The binder covers a patch of beta strands and neighbouring loops on a minor tail protein from an unclassified Caudoviricetes phage. Every structure and every verdict on binding here is computed, not measured.

Target sequence: MSMAVLFYGYSLGVPSDGDWAIKNADEFEPDWLTEAEADMEADEDGEGYEYHMRRAVLLADEVPEEEITRENAEALMKERCSMEIITFGHSNTQFYGLALTGSVYRADDWSPVCITPNFEWNPNLHIPGVDFPDDGYLHHALRALWMEPTQERASWILAPQEY

Starting design, a 65-residue minibinder: NLPYDVESMSIEELDKLANELLLEAFDKRIEYNQEPSEEIYREIESLVRIIVAIMIEINKKEAQQ

Predicted structure:
């Protein structure tokens, strides 16, 4: 139960508005998204996006398919890829982020604020001098997801988290 | 140059401090979105730097356990 999250990486957008950073979304849908939407139609767990994104990144990093389960995908992505898929935002709008492992910090807040998340953090709010290693892992994951986010580069993102 | 002696603090104390600073940084982000200024930006940057330094110290202490 956090009211704020800080992470280093990319904001990936929201699925509800078709606002994903999917390349050529009018003409192409990557397999992981098709599979996630099929799971959600079957009402299997309602959280198909995260698992299928993690699975897609793990497969692109040549993790054997038989090693990947719904229960282990998060831990495996952290361990094998040094990344995690996170969620943030308000109760009615869930945003996704791609973060370097170890960069994620969540805080509790009892002082409620009503905030519309800004996916495209003001580009001038990049916080230099506290760098993680080269973001090649992040770029590899974005390619595996067939995504092209509006952020020009990885950055520190300070975002709301509400339940 | 940190205002806190993070190496002398326990993981619990560090986590509590990071939590408080992150909420402060978030309040400043709200202020920045309403009326952007370099001063507010610098305050957010300073808070985030401290939070990251605390996160690094927590990881270091956990690795020593």
């Amino acid at each position: 139960m956090s009211m704020a999250v800080l992470f280093y990486g990319y904001s990936l957008g929201v699925p509800s508005d078709g606002d994903w950073a999917i390349k050529n979304a009018d003409e192409f849908e990557p397999d992981w998204l098709t599979e996630a939407e099929a799971d959600m139609e079957a009402d299997e767990d309602g959280e198909g996006y995260e698992y299928h994104m993690r699975r897609a990144v793990l497969l692109a990093d040549e993790v054997p398919e038989e090693e990947i389960t719904r229960e282990n995908a998060e831990a495996l992505m952290k361990e094998r890829c040094s990344m995690e898929i996170i969620t943030f935002g308000h109760s009615n709008t869930q945003f996704y982020g791609l973060a370097l492992t170890g960069s994620v910090y969540r805080a509790d807040d009892w002082s409620p604020v009503c905030i519309t998340p800004n996916f495209e953090w003001n580009p001038n709010l990049h916080i230099p001098g506290v760098d993680f290693p080269d973001d090649g892992y992040l770029h590899h994951a974005l390619r595996a997801l067939w995504m092209e986010p509006t952020q020009e580069r990885a950055s520190w993102i300070l975002a709301p988290q509400e339940y | 140059n940190l205002p806190y002696d993070v190496e002398s603090m326990s993981i619990e104390e560090l986590d509590k401090l990071a939590n408080e600073l992150l909420l402060e940084a978030f309040d400043k982000r709200i202020e920045y979105n309403q009326e952007p200024s370099e001063e507010i930006y610098r305050e957010i940057e300073s808070l985030v730097r401290i939070i990251v330094a605390i996160m690094i110290e927590i990881n270091k202490k956990e690795a020593q356990q």

Two binder helices meet this surface. The first runs past the target's Tyr105, Ala107, Ala4 and Leu158, while the second lies against its Leu6, Ile127, Val130 and Trp156. Mutations are always in the binder, and each new design is compared with the working design, the best so far, which is initially the starting sequence.

In predicted binding, is L23A+Y32V+R49H an improvement or a regression?

Prediction: A regression. Leu23 in helix 1 rests on the target's Ala107 and Asp109, Arg49 in helix 2 rests on its Val130, and Tyr32 has no steady partner. Shortening the contacting side chains may cost packing, but the model cannot place this design reliably.

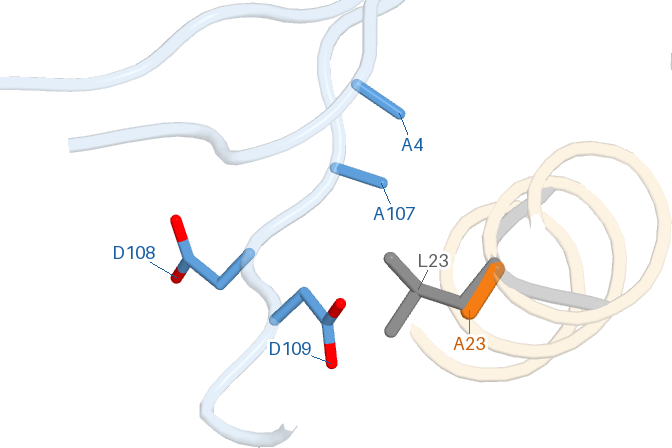
L23A, overlaid on the earlier pose, near the target's Ala107 and Asp109, with the old side chain gray, the new one orange and target residues blue. Throughout, dashed lines are the polar contacts of just the one model drawn; the discussion ignores those that don't recur across predictions.

Suppose D15V is introduced. Is binding predicted to drop?

Prediction: Yes, it drops. Asp15 in helix 1 hydrogen-bonds to the target's Tyr105 through both backbone and side chain. Valine's side chain cannot hydrogen-bond, which may explain why no dependable pose emerges.

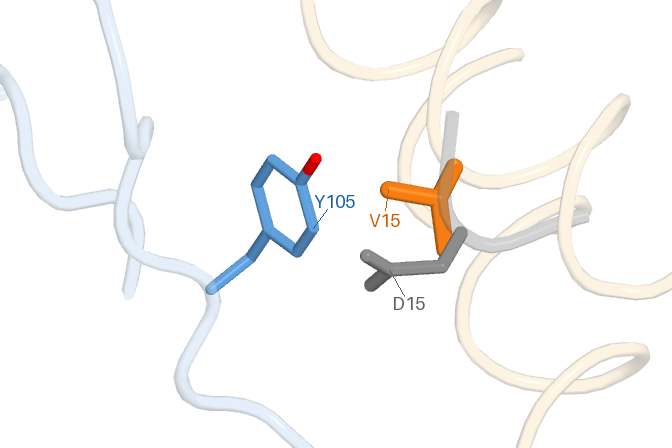
D15V beside the target's Tyr105.

Would you expect N19Q+L22Y+E45Q to bind better than the working design?

Prediction: No, far worse, with an uncertain pose. Leu22 nestles among the target's Ala4, Leu6, Tyr105 and Ala107, where tyrosine may be too bulky. Asn19 hydrogen-bonds to the target's Tyr105 and Asp108 backbone, and Glu45 touches its Ile127, so those mutations could also contribute.

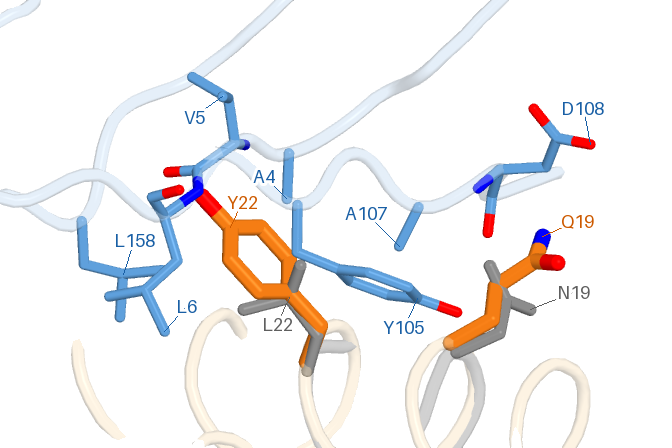
L22Y and N19Q, overlaid on the earlier pose, near the target's Leu6, Tyr105 and Asp108.

Is F26W+E45Q+V52A a predicted upgrade or downgrade?

Prediction: A large downgrade, with no trustworthy placement. Phe26 in helix 1 fits against the target's Ala4, Ile115, Ala159 and Pro160, and Val52 in helix 2 meets its Trp156. Tryptophan may crowd the first site while alanine underfills the second; E45Q's share is unknown.

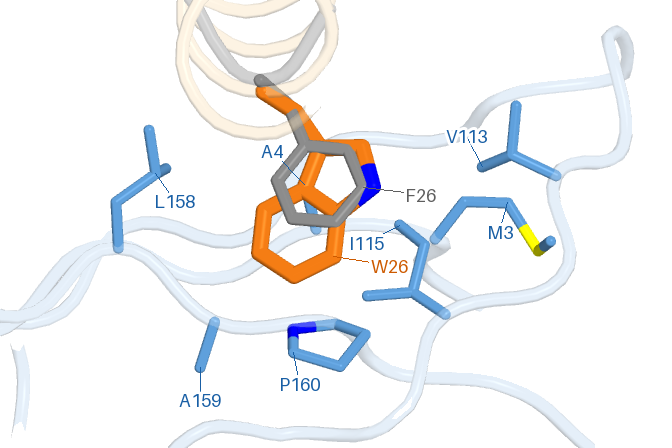
F26W, overlaid on the earlier pose, near the target's Ala4, Ile115 and Pro160.

Does A18V+R49S+V52P improve or weaken predicted binding?

Prediction: It weakens it, and the pose is unresolved. Proline lacks the backbone NH that a helix needs, so it may distort helix 2 opposite the target's Trp156. Valine also adds bulk against the target's Tyr105, and serine shortens the reach toward its Val130.

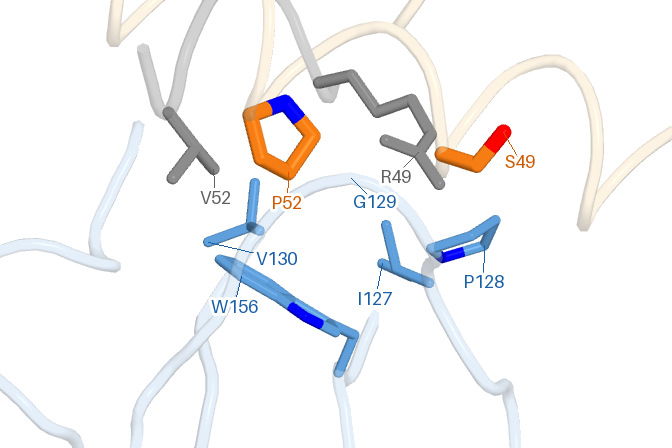
V52P and R49S near the target's Val130 and Trp156.

With V48I+V52T in place, is binding expected to fall?

Prediction: Yes, it falls. Val48 in helix 2 sits against the target's Leu6 and Ile127, where isoleucine must fit an extra carbon. Thr52 would bring a hydroxyl to the target's Trp156. Either could be unwelcome, and there is no firm pose to decide between them.

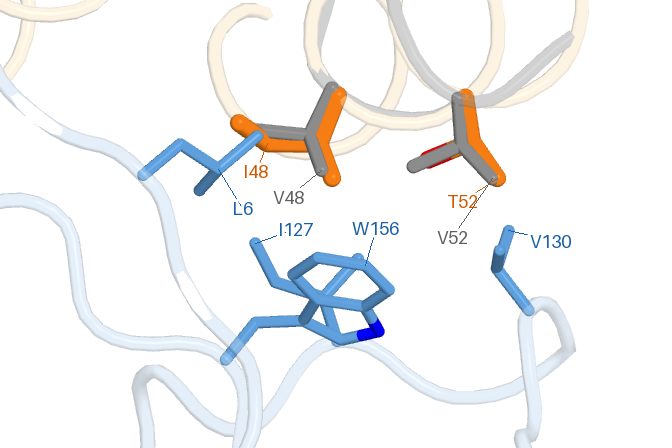
V48I and V52T, overlaid on the earlier pose, near the target's Leu6, Ile127 and Trp156.

Is R29E predicted to make a better binder?

Prediction: No, the two are on par. Arg29 in helix 1 touches the target's Trp121 and Leu158 and hydrogen-bonds to the latter's backbone. Glu29 loses the bond but lies against the target's Leu125 and Leu158. Positive charge seems dispensable in this design, but with nothing gained, arginine stays.

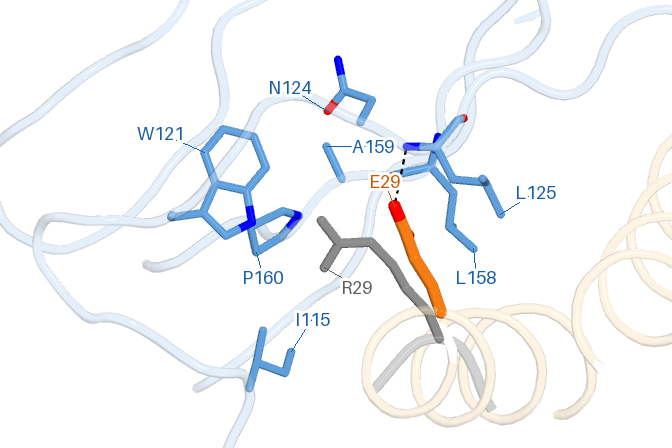
R29E near the target's Trp121, Leu125 and Leu158.

For modelled binding, is Y41Q+V48L a step up or down?

Prediction: A step down, with no settled pose. Glutamine may not reproduce the hydrogen bond from Tyr41, in helix 2, to the target's His126 backbone. Leucine, like isoleucine earlier, enlarges position 48, hinting at limited room beside the target's Leu6.

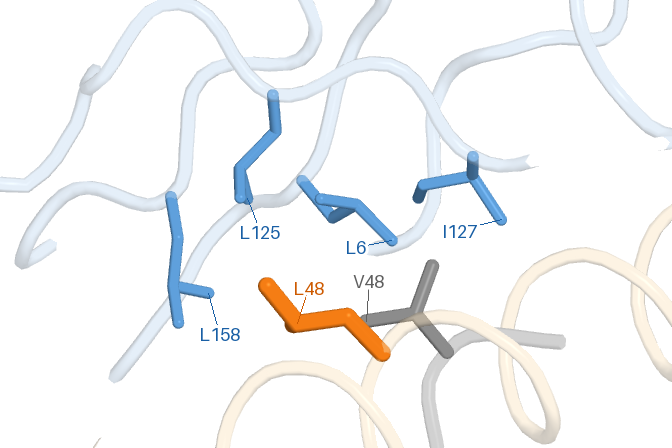
V48L near the target's Leu6 and Ile127.

Is N19E+A25F a predicted improvement or regression?

Prediction: A large regression. Asn19 can donate a hydrogen bond to the target's Asp108 backbone; glutamate cannot, and it brings negative charge toward an acidic loop. Ala25 only grazes the target's Leu158, yet phenylalanine may not fit there. With the placement uncertain, both explanations are tentative.

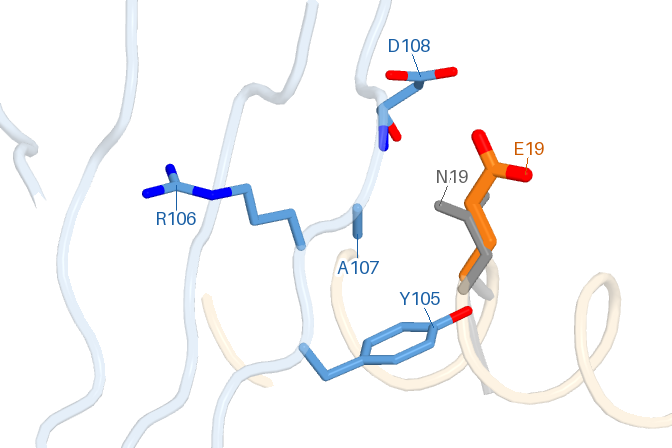
N19E, overlaid on the earlier pose, near the target's Ala107 and Asp108.

Suppose the binder carries D15R. Does predicted binding drop?

Prediction: Yes, and the pose becomes doubtful. Arginine is polar, but it is long and donates hydrogen bonds where aspartate accepts them. Together with D15V, this suggests that the target's Tyr105 favors a short acceptor here.

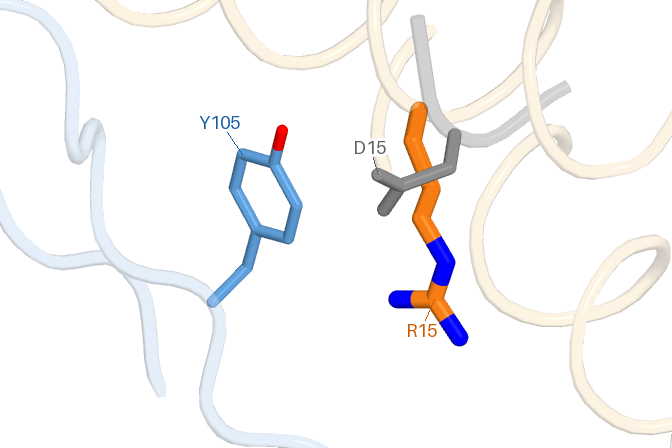
D15R beside the target's Tyr105.

Should A18S be expected to bind better?

Prediction: No, it is poorer, and cannot be placed with confidence. Ala18 in helix 1 presses its methyl group against the target's Tyr105. Serine is more polar and less inclined to form helices, and either property might matter.

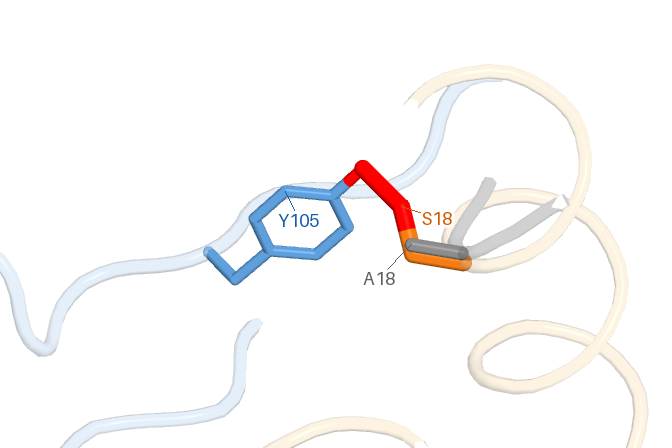
A18S beside the target's Tyr105.

Is I30V+Y41M a computed upgrade or downgrade?

Prediction: An upgrade, and it becomes the working design. Position 41 trades its hydrogen bond to the target's His126 for methionine packing against Leu125 and Pro128 in the same loop. Binder Glu45 gains a bond to the target's Gly129 backbone, while Arg29 leaves the target's Trp121. Position 30 has no steady contact before or after, so flexible, nonpolar Met41 is the likelier cause, though it is not tested alone.

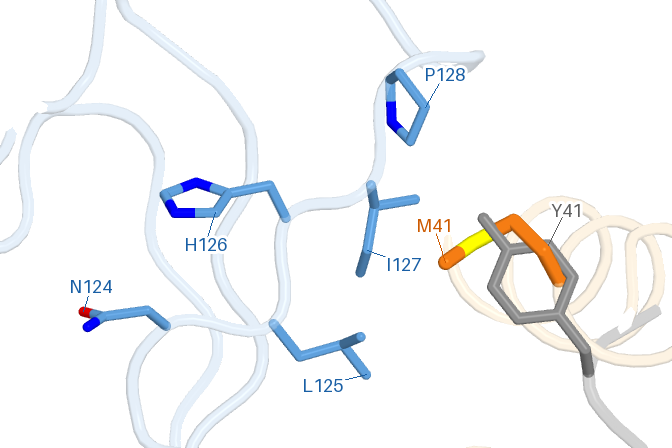
Y41M near the target's Leu125, His126 and Pro128.

Does M55I improve or weaken modelled binding?

Prediction: It improves it greatly and is carried forward. Met55 in helix 2 touches the target's Ser103 and Tyr105, whereas Ile55 touches only Tyr105. Binder Asn59 gains a hydrogen bond to the target's Gly102 backbone, while Glu45 loses its hold on the target's Gly129. The shorter, stiffer side chain may let this end of the helix seat better.

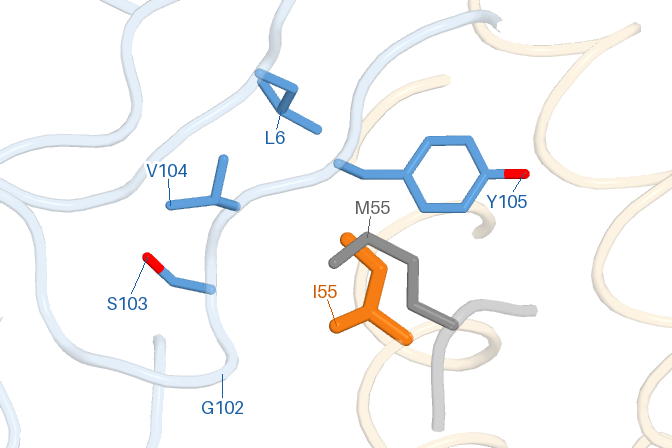
M55I near the target's Gly102, Ser103 and Tyr105.

If R29L+N33D+V52Q is introduced, is binding predicted to fall?

Prediction: Yes, sharply. Arg29 by now hydrogen-bonds to the target's backbone at Asn122, Pro123 and Leu158. Leucine packs nearby but makes none of these bonds. Gln52 keeps touching the target's Trp156 and swaps its Val130 for Phe132, putting a polar amide among nonpolar groups. Asp33 settles against the target's Trp121. The lost bonds and the amide are both plausible costs.

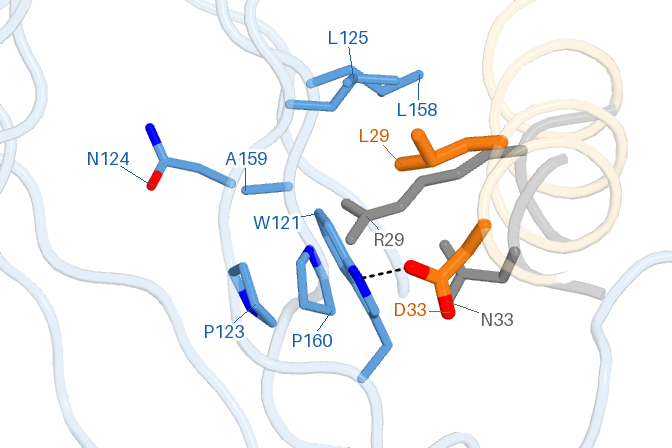
R29L and N33D near the target's Trp121, Pro123 and Leu158.

Is E13Q+N33D+V48T expected to outperform the working design?

Prediction: Yes, and all three mutations are kept. Thr48, about the size of valine, retains the contacts with the target's Leu6, Ile127 and Val130, and binder Ile44 now reaches the target's Ile127. Neither Gln13 nor Asp33 has a steady partner. These small shifts do not clearly explain the gain or single out one mutation.

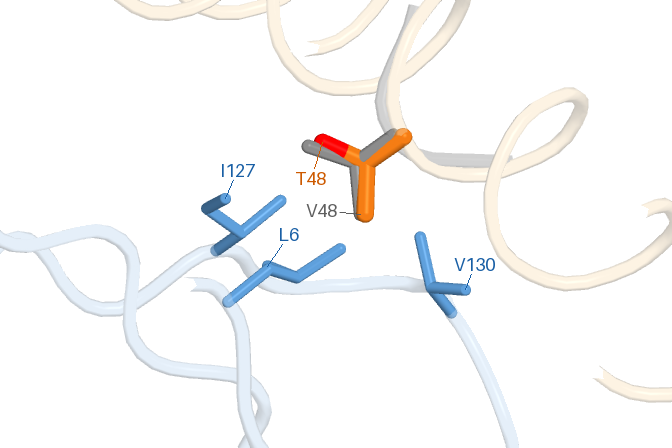
V48T near the target's Leu6, Ile127 and Val130.

Is R29L alone a predicted step up or down?

Prediction: A step down. Leu29 still lies against the target's Leu125 and Leu158, but arginine's backbone bonds vanish, and a new contact between binder Val30 and the target's Phe119 does not compensate. Glutamate was tolerated earlier, when arginine bonded only to Leu158, so the site may prefer a polar tip, or those bonds may now matter more.

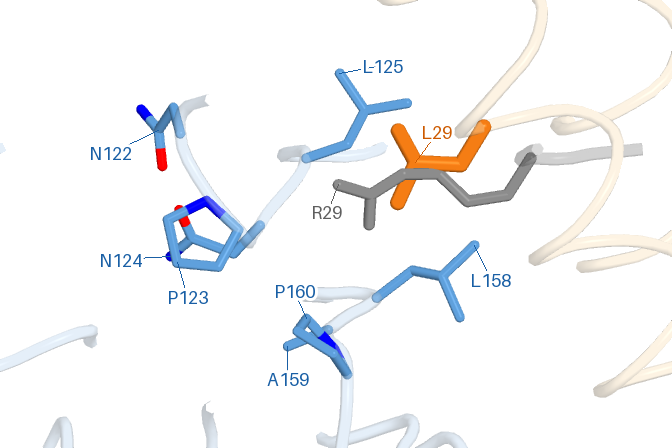
R29L near the target's Asn122, Pro123, Leu125 and Leu158.

In computed binding, is N19I+V30M+I55H an improvement or a regression?

Prediction: A large regression. Ile19 still touches the target's Ala107 but cannot bond to its Asp108 backbone. His55 stays against the target's Tyr105, yet binder Asp15 loses its bonds to that residue, and Asn59 its bond to the target's Gly102. Met30 gives up the target's Cys114 and only brushes its Ile115. The lost hydrogen bonds probably matter, though no one mutation can be blamed.

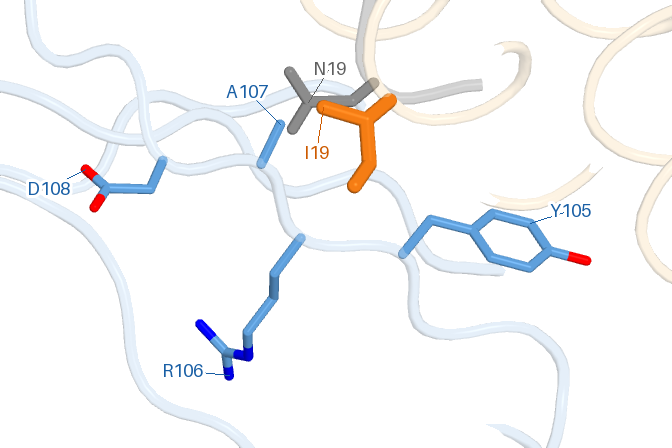
N19I near the target's Ala107 and Asp108.

Suppose M41Y+R49Q is introduced. Is binding expected to drop?

Prediction: Yes, it drops. The restored tyrosine only skims the target loop from Leu125 to Pro128, where methionine packs. Gln49 touches the target's Val130 but lacks arginine's bond to its Gly129 backbone, and binder Ile44 leaves the target's Ile127. Together the mutations appear to loosen the grip on this loop.

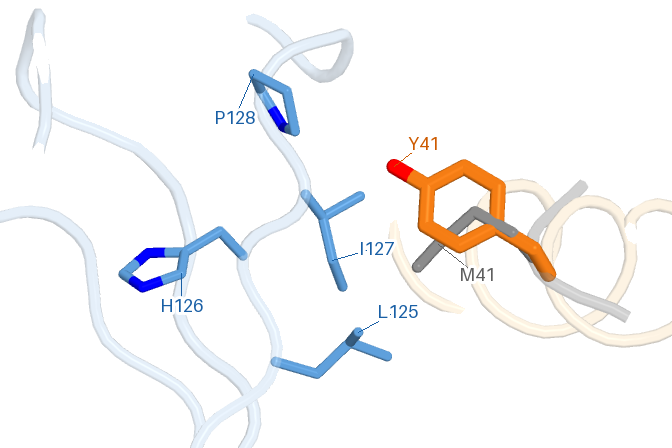
M41Y near the target's Leu125, His126, Ile127 and Pro128.

Would you expect L23Q+F26K+I56Q to bind better?

Prediction: No, far worse, and no reliable pose is found. Leu23 covers the target's Ala107, Phe26 its Ala4, Leu158 and Pro160, and Ile56 its Phe132. All three nonpolar side chains become polar or charged, probably sacrificing hydrophobic packing on both helices.

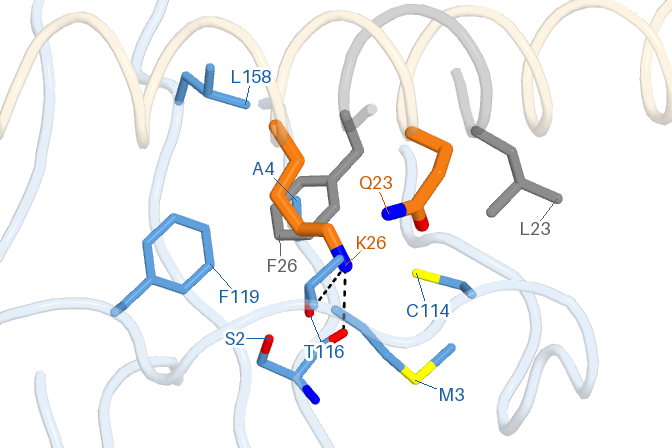
F26K and L23Q, with the target's Ala4, Phe119 and Leu158.

The best design overall is therefore E13Q+I30V+N33D+Y41M+V48T+M55I. It is predicted to bind far better than the start, with a confidently modelled interface.

Final sequence: NLPYDVESMSIEQLDKLANELLLEAFDKRVEYDQEPSEEIMREIESLTRIIVAIIIEINKKEAQQ

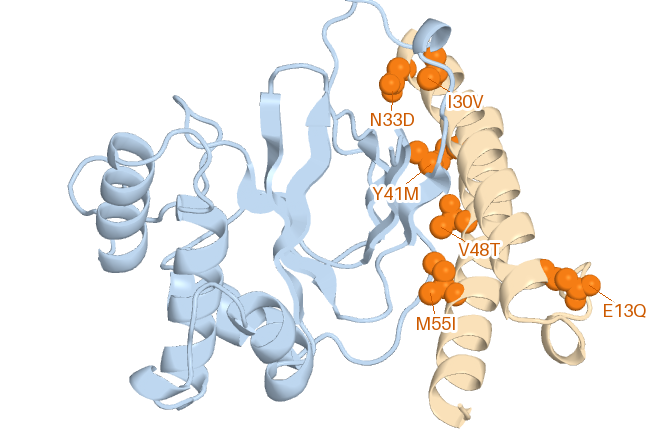
The final complex, with the target pale blue, the binder pale orange and side chains that differ from the start as orange spheres.

The predictions favor a closely fitted nonpolar core. On helix 1, that means Ala18 against the target's Tyr105, with Leu22, Leu23 and Phe26 covering its Ala4, Leu6, Ala107 and Pro160. On helix 2, they favor flexible Met41 on the target's Leu125 and Pro128, a valine-sized residue such as threonine at 48, and Val52 against the target's Trp156. Ile55 on the target's Tyr105 is the clearest single gain.

Around that core, they favor hydrogen-bonding side chains: a short acceptor at 15 for the target's Tyr105, Asn19 for its Asp108 backbone, and Arg29, Arg49 and Asn59 for backbone groups in its loops and at Leu158.

They disfavor extra bulk at 22, 26 and 48, polar replacements at 18, 23, 26, 52 and 56, leucine at 29, and proline within helix 2. The evidence is firmest at 15, 18, 29 and 55, where mutations are tested alone; the other preferences are inferred from combinations and modelled contacts.